# Fitting an antibody to a DUF6455 protein

A histidine, set among leucines and alanines on a helix, marks a largely helical site on a DUF6455 domain-containing protein from Alphaproteobacteria. The binder is an antibody Fv, numbered sequentially along each chain. Every structure and every verdict on binding here comes from computation, not measurement.

Target: MRWIDRLNERAELMGRMMETIGALNAAPHGMLAASELRLAAHRCLNCRQAEECLSWLDTHAGGADAAPDLCPNAALFADWKTRL

Starting antibody: VH: QVQLVQSGAEVKKPGASVKVSCKASGYTFLLGSIHWVRQAPGQGLEWMGTINVFSGKTNYAQKFQGRVSMTRDTSTSTVYMELSSLRYEDTAVYYCARSQLLVQLLLGGNAPILLHYWGQGTLVTVSS VL: QSVLTQPASVSGSPGQSITISCTGTSSYIGENNPVSWYQQHPGKAPKLMIYEVFQRPSGVSSRFSGSKSGNTASLTISGLQAEDEADYYCFSANSNGQLVFGGGTKLTVL

In silico complex, binder last:
């Protein structure tokens, strides 16, 4: 897989995770910084559990309250949810 | 399944304005940029501008500065392009297209802009 | 007129290879500028065929290849097929974030 294709795949996976758990709800109110998105994306790019993440997302399409423990951004996303 | 669904065809008189909508689904709306590209009959593709959906910041093609406005509504996952002071030469199909914001944040200013997903196009006809 | 210059048309017979050129200034097709190519069939939205000069997205045939030399990018289609008949646009950006398509090239398969 080409480097840029991997970046796009991981970016889409991260976006899907954040939407599934409601982690972006603060963003329209200006409460999330671009540097925080970059940090989360960097962690997701380096994550070795992308297949497990995808499987979890497929079984939680209706939503979830928190990211699974396998997610390197679980604590960060939990913090983002508290900002409303 | 990423979808960009645009509003229907419009007929306008010279001097009027048009506002075309682009409703996104199947991806995280806030983590994208939306680009507007038009194509006059028998002509090539022409980039008009880009809106960063996360920040709401816009970058317009120099040719359209002062006539184009791009906005987003995060509650409806919709981007709008408004073109004012319409002329006969503004008759075209107007497309919205999406690029990934997070790749751009990671790679900075040298990031490739990849327009994988396009709306169906909206015909705007300017006629008396 | 676009700052990226493409031939207005090219043609070839099935099975042949053809090349479409895209020439610009160093601010658009310089050493480090990524160049992309889009295919557009009549009445359809464009489809990304090549990015970063020579990379193919998933699902694009290996018959499509790209290259760049100096201020000219090239799209080559080998083993030409009837469905390759379409318009082709190169695409780039300058350092100020201005995006540009080439003027387009109509490919006819005879």
């Amino acid at each position: 897989m080409r480097w840029i294709d991997r970046l796009n795949e991981r970016a889409e996976l991260m976006g899907r995770m954040m939407e599934t758990i409601g982690a972006l709800n603060a963003a329209p109110h200006g409460m999330l910084a671009a540097s925080e998105l970059r940090l989360a994306a960097h962690r997701c790019l380096n994550c070795r559990q992308a297949e497990e993440c995808l499987s979890w997302l497929d079984t939680h399409a209706g939503g979830a309250d928190a990211a699974p423990d396998l997610c390197p951004n679980a604590a960060l996303f939990a913090d983002w949810k508290t900002r409303l | 399944q990423v979808q960009l669904v645009q509003s229907g065809a419009e007929v306008k008189k010279p001097g009027a304005s048009v506002k075309v909508s682009c409703k996104a689904s199947g991806y995280t709306f806030l983590l994208g940029s939306i680009h507007w590209v038009r194509q006059a009959p028998g002509q090539g593709l022409e980039w008009m501008g880009t809106i960063n959906v996360f920040s709401g910041k816009t970058n317009y093609a120099q040719k359209f500065q002062g006539r184009v406005s791009m906005t987003r509504d995060t509650s409806t996952s919709t981007v709008y392009m408004e073109l004012s002071s319409l002329r006969y030469e503004d008759t075209a199909v107007y497309y919205c297209a999406r690029s990934q914001l997070l790749v751009q944040l990671l790679l900075g200013g040298n990031a490739p802009i990849l327009l994988h997903y396009w709306g169906q196009g909206t015909l705007v006809t300017v006629s008396s | 007129q676009s700052v990226l210059t493409q031939p207005a048309s090219v043609s070839g017979s099935p099975g042949q290879s053809i090349t479409i050129s895209c020439t610009g200034t160093s601010s658009y097709i310089g050493e480090n500028n990524p160049v992309s190519w889009y295919q557009q069939h009549p009445g359809k939205a464009p489809k990304l065929m090549i990015y970063e000069v020579f990379q193919r997205p998933s699902g694009v045939s290996s018959r499509f290849s790209g290259s760049k030399s100096g201020n000219t990018a090239s799209l080559t289609i080998s083993g030409l097929q009837a469905e390759d008949e379409a318009d082709y646009y190169c695409f780039s950006a300058n350092s100020n974030g201005q995006l540009v398509f080439g003027g387009g090239t109509k490919l006819t398969v005879l």

Each mutant is built from, and compared with, the incumbent, the best design so far.

## Mutant 1

Heavy Leu106, in CDR-H3, rests against target Ala41 and His42. What does heavy Leu106Gln do?

Prediction: The mutation is damaging, and the starting design stays. No reliable bound structure emerges, so contacts cannot explain the loss, though a polar amide may suit this patch poorly.

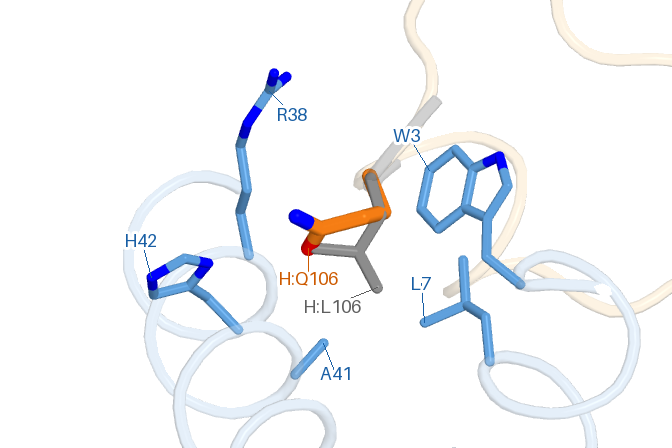
Heavy Leu106Gln near target Ala41 and His42, with the old side chain gray, the new one orange and target residues blue. Throughout, dashed lines are the polar contacts of just the one model drawn; the text counts only contacts that most of the models share.

## Mutant 2

In CDR-L2, light Arg56 grazes target Asp5, while light Pro57 has no stable contact. How does light Arg56Leu + Pro57Tyr fare?

Prediction: The pair is tolerated, without displacing the incumbent. Neither new side chain settles on the target, which may be why little changes.

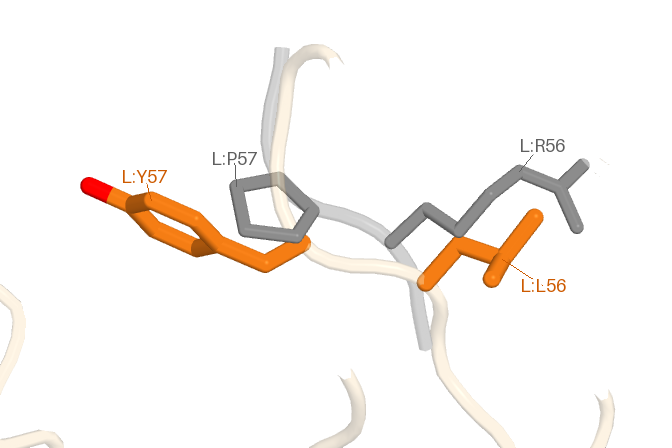
Light Arg56Leu + Pro57Tyr, with no target residue near enough to draw.

## Mutant 3

Heavy Pro112, in CDR-H3, lies against target Ile4, and light Arg56 still grazes target Asp5. What follows from heavy Pro112Gly + light Arg56Leu?

Prediction: The modelled interaction gets stronger, and both mutations are kept. Heavy Gly112 makes no lasting contact, but light Leu56 meets target Arg2 and heavy Leu106 reaches target Leu7. Heavy Leu31 leaves target Met18 and Leu37. Glycine's flexibility may let the loop resettle, although this pairing cannot assign the credit.

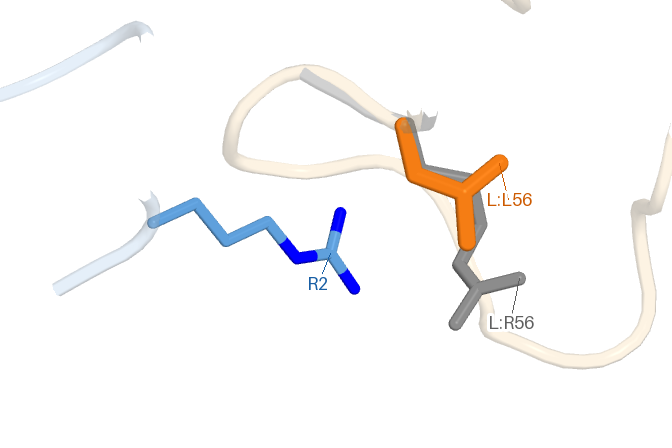
Light Arg56Leu beside target Arg2, with the old binder overlaid on the new pose.

## Mutant 4

Heavy Val103, in CDR-H3, nestles against target Leu7 and Asn8. What is the effect of heavy Val103Ala?

Prediction: The calculation disfavors it. Alanine only skims target Leu7, Asn8 and Ala11, and light-chain contacts with target Arg2 are lost. A methyl group is probably too small to support the loop here.

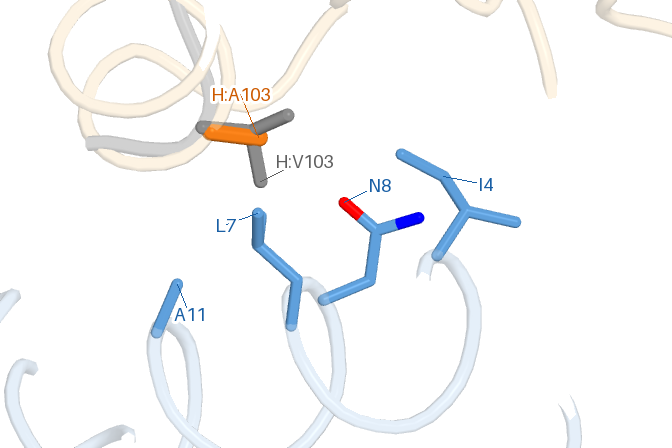
Heavy Val103Ala with target Leu7, Asn8 and Ala11.

## Mutant 5

Heavy Leu107, also in CDR-H3, leans on target Leu7. How does heavy Leu107Phe compare?

Prediction: The modelled interaction gets weaker. Phenylalanine still touches target Leu7, while heavy Thr28 slips off target Glu19. The contacts offer no clear explanation, though the rigid ring may fit less comfortably.

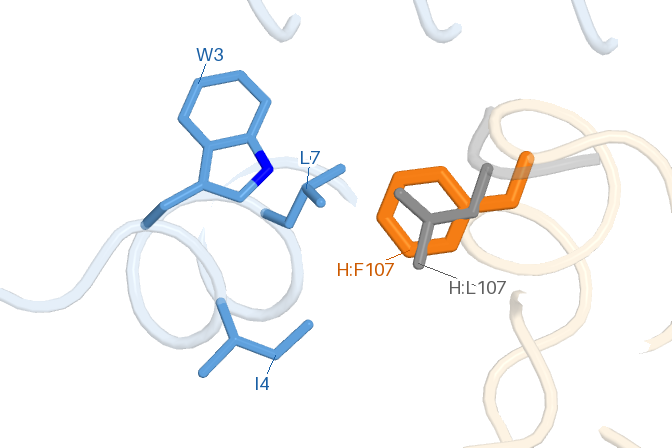
Heavy Leu107Phe near target Trp3, Ile4 and Leu7.

## Mutant 6

Light Leu56 now lies against target Arg2. What happens with the reversion, light Leu56Arg?

Prediction: It is tolerated, and the incumbent keeps leucine. Arginine forms a backbone hydrogen bond with target Arg2 but brings like charges together, and light Val60 loses its own backbone bond there. Since this mutant differs from the start only by heavy Pro112Gly, the glycine probably explains the gain in mutant 3.

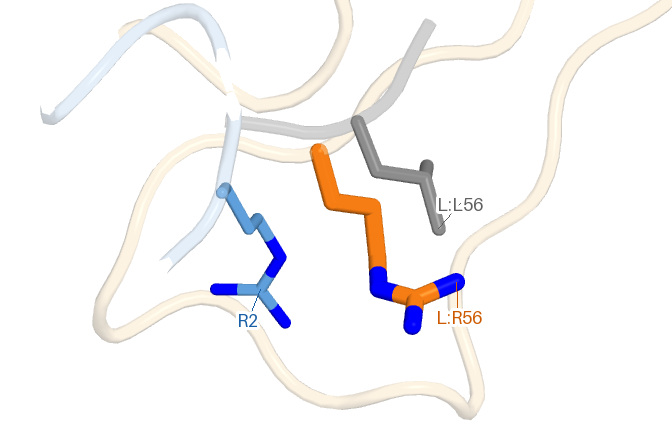
Light Leu56Arg next to target Arg2.

## Mutant 7

Light Tyr51, a framework residue, covers target Ile4, and light Pro57 now shares a backbone hydrogen bond with target Arg2. What does light Tyr51Val + Pro57Tyr bring?

Prediction: The pair is damaging. Neither replacement holds the target, and hydrogen bonds from light Ser58 to target Asp5 and light Val60 to target Arg2 disappear. Valine may be too short to reach target Ile4, but the mutations are not separated here.

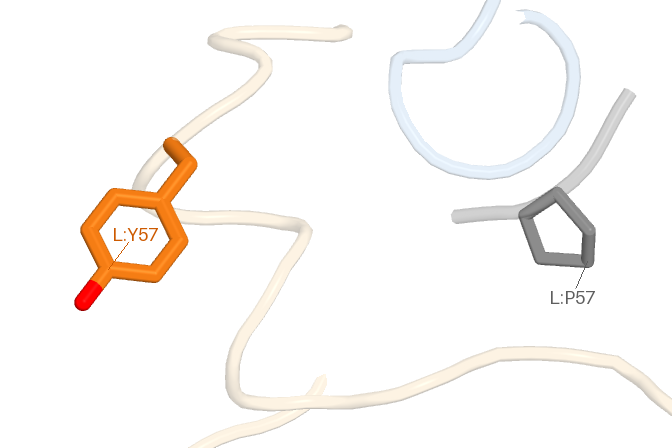
Light Pro57Tyr, with the old binder overlaid on the new pose and no target residue within drawing range.

## Mutant 8

Heavy Leu30, in CDR-H1, touches target Leu24, and heavy Arg98, in CDR-H3, forms a salt bridge with target Glu12. How does heavy Leu30Gly + Arg98Lys perform?

Prediction: The calculation disfavors the pair. Lysine preserves the salt bridge, whereas glycine hardly reaches target Leu24. Lost hydrophobic contact is a plausible cause, though lysine may contribute.

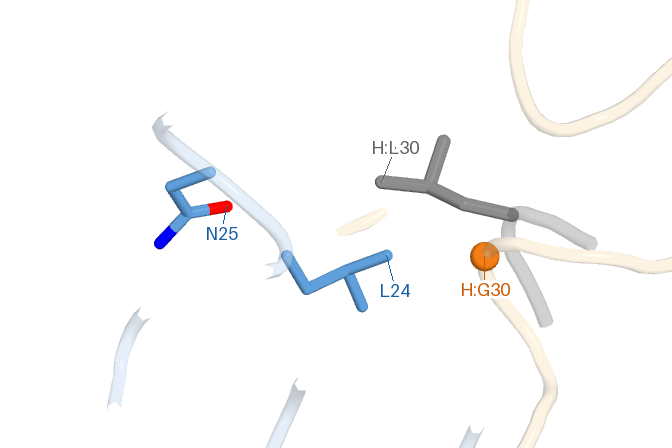
Heavy Leu30Gly near target Leu24 and Asn25.

## Mutant 9

Heavy Phe54, in CDR-H2, sits against target Leu37. What comes of heavy Phe54Leu?

Prediction: The mutation is advantageous and joins the incumbent. Leucine contacts target Ala27 instead. A smaller, more flexible hydrophobic side chain may fit this edge of the site better.

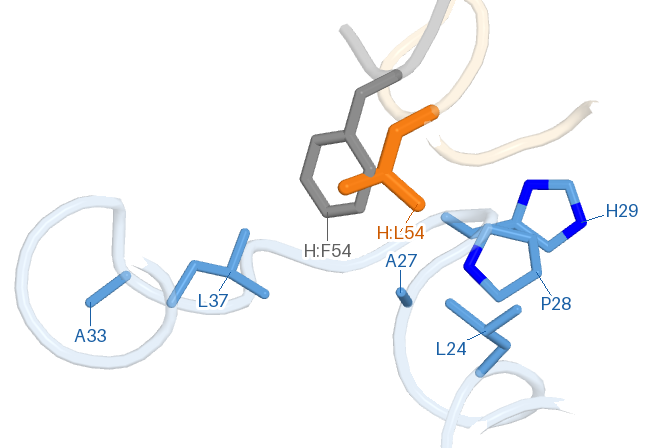
Heavy Phe54Leu among target Leu24, Ala27, Pro28 and Leu37.

## Mutant 10

Heavy Leu102, in CDR-H3, touches target Ala11, Met14 and Leu37, while light Pro57 has its backbone bond to target Arg2. What about heavy Leu102Ile + light Pro57Tyr?

Prediction: The calculation favors the pair, and both are carried forward. Isoleucine keeps target Ala11 and Met14 and trades Leu37 for Ala41. Tyrosine retains the backbone bond, covers target Ile4 and hydrogen-bonds to target Asn8. Either mutation could drive the gain. The same tyrosine finds no partner in mutants 2 and 7, so its usefulness seems to depend on its surroundings.

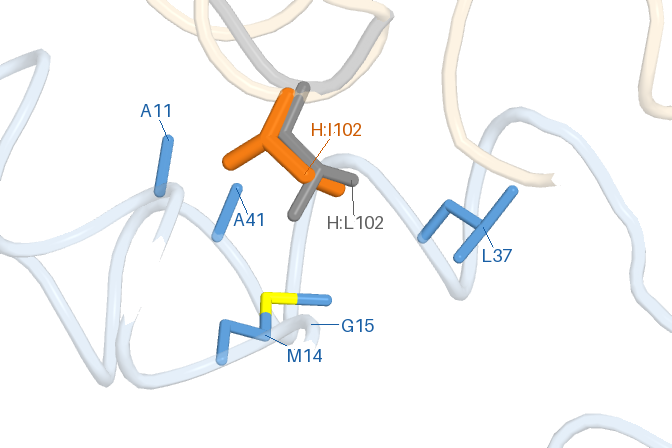
Heavy Leu102Ile with target Ala11, Met14, Leu37 and Ala41.

## Mutant 11

Neither heavy Ser55, in CDR-H2, nor heavy His116, in CDR-H3, has a stable target contact. What does heavy Ser55Asp + His116Asp do?

Prediction: The modelled interaction strengthens, making this the incumbent. Neither aspartate engages the target, although heavy Gln100 gains a hydrogen bond to target Asn8 and heavy Ile102 leaves target Ala41. Any effect is presumably indirect, through loop shape or overall charge.

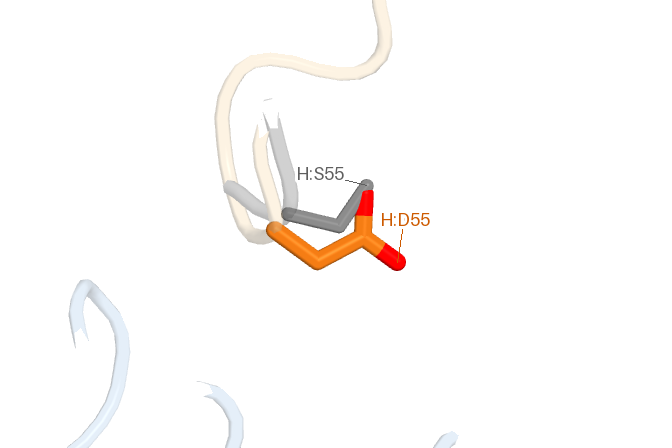
Heavy Ser55Asp, with no target residue close enough to show.

## Mutant 12

Light Ser58, in CDR-L2, hydrogen-bonds to target Asp5. How does light Ser58Phe turn out?

Prediction: It is damaging. The ring rests on target Asp5 but cannot replace the hydrogen bond, probably leaving the carboxylate with an unsuitable, greasy neighbor.

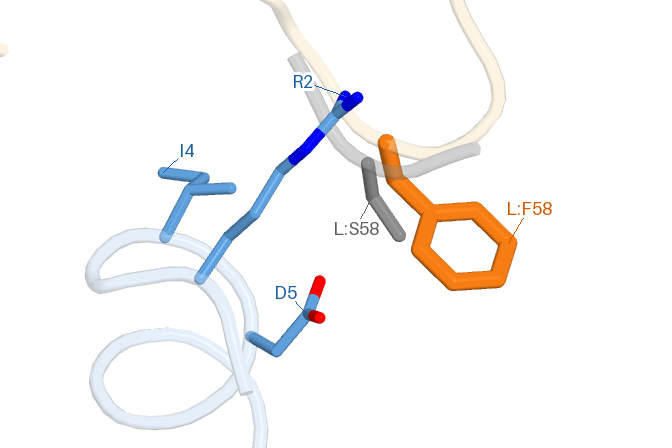
Light Ser58Phe near target Arg2, Ile4 and Asp5.

## Mutant 13

Heavy Gln100, in CDR-H3, bonds to target Asn8, and heavy Leu106 now spans target Leu7, Ala41, His42 and Leu45. What results from heavy Gln100Glu + Leu106Tyr?

Prediction: The modelled interaction weakens. Tyrosine keeps leucine's partners, adds target Trp3 and hydrogen-bonds to target His42. Glutamate loses the bond to target Asn8 and merely brushes target Ala11. That loss, or the ring's bulk, may outweigh the added contacts.

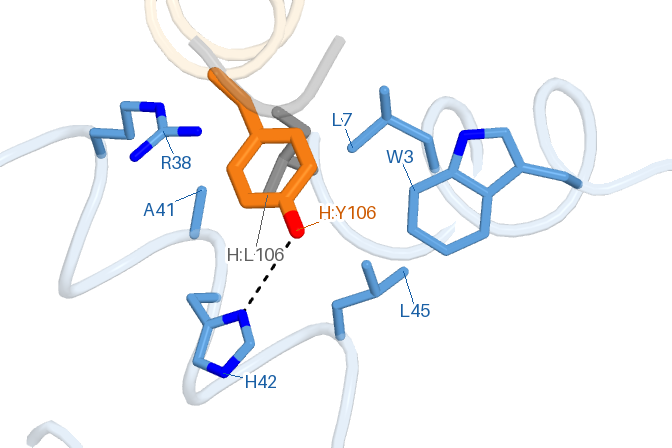
Heavy Leu106Tyr among target Trp3, Leu7, Ala41, His42 and Leu45.

## Mutant 14

Heavy Leu31, in CDR-H1, contacts target Leu24, and light Tyr51 covers target Ile4. How does heavy Leu31Ile + light Tyr51Phe compare?

Prediction: The calculation disfavors these conservative mutations. Isoleucine shifts to target Met18, while phenylalanine keeps target Ile4 and adds Trp3. The contacts do not reveal why the pair falls short.

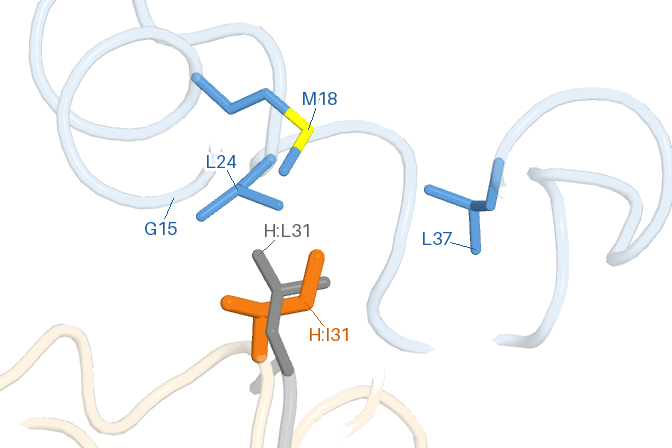
Heavy Leu31Ile near target Met18, Leu24 and Leu37.

## Mutant 15

Heavy Leu106 spans target Leu7, Ala41, His42 and Leu45, while light Tyr57 engages target Arg2, Ile4 and Asn8. What follows from heavy Leu106Glu + light Tyr57Ile?

Prediction: The modelled interaction gets much weaker. Glutamate hydrogen-bonds to target His42 but gives up Ala41 and Leu45, and isoleucine only grazes target Arg2. Placing a charge in a hydrophobic patch and removing tyrosine's contacts probably both cost something.

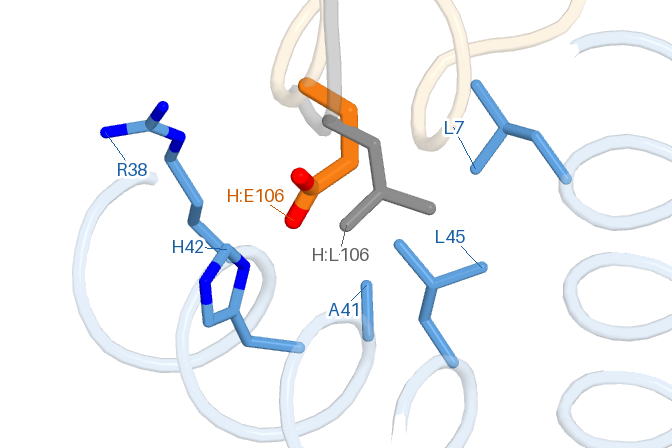
Heavy Leu106Glu with target Leu7, Ala41, His42 and Leu45.

## What does this target want?

The best design is mutant 11, predicted to bind far better than the start, with a confidently modelled interface. It carries heavy Phe54Leu + Ser55Asp + Leu102Ile + Pro112Gly + His116Asp and light Arg56Leu + Pro57Tyr.

Final antibody: VH: QVQLVQSGAEVKKPGASVKVSCKASGYTFLLGSIHWVRQAPGQGLEWMGTINVLDGKTNYAQKFQGRVSMTRDTSTSTVYMELSSLRYEDTAVYYCARSQLIVQLLLGGNAGILLDYWGQGTLVTVSS VL: QSVLTQPASVSGSPGQSITISCTGTSSYIGENNPVSWYQQHPGKAPKLMIYEVFQLYSGVSSRFSGSKSGNTASLTISGLQAEDEADYYCFSANSNGQLVFGGGTKLTVL

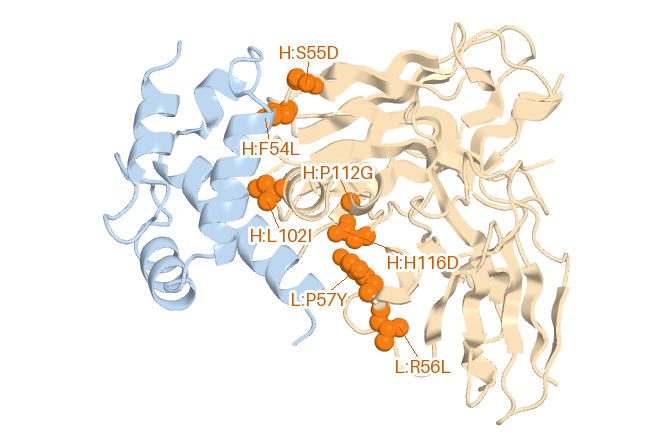
The final complex, with the target pale blue, the binder pale orange and side chains differing from the start as orange spheres.

The predictions favor aliphatic side chains along CDR-H3: heavy Ile102 on target Ala11 and Met14, heavy Leu105 on target Leu37 and Arg38, heavy Leu106 between target Leu7, Ala41, His42 and Leu45, and heavy Leu107 on target Leu7. They also favor glycine at heavy 112. Leucines at heavy 30, 31 and 54 cover the region from target Leu24 to Pro28.

Near the target's N-terminus, the favored design places light Tyr51 and Tyr57 on target Ile4, with light-chain backbone bonds to target Arg2. Neutral polar groups supply hydrogen bonds: light Ser58 to target Asp5, heavy Gln100 and light Tyr57 to target Asn8, and heavy Thr28 to the backbone of target Gly15.

The calculations argue against shrinking heavy Val103 to alanine and against phenylalanine at heavy 107 or light 58. Every mutant that gives heavy 106 a polar or charged group is also disfavored, even when that group bonds to target His42.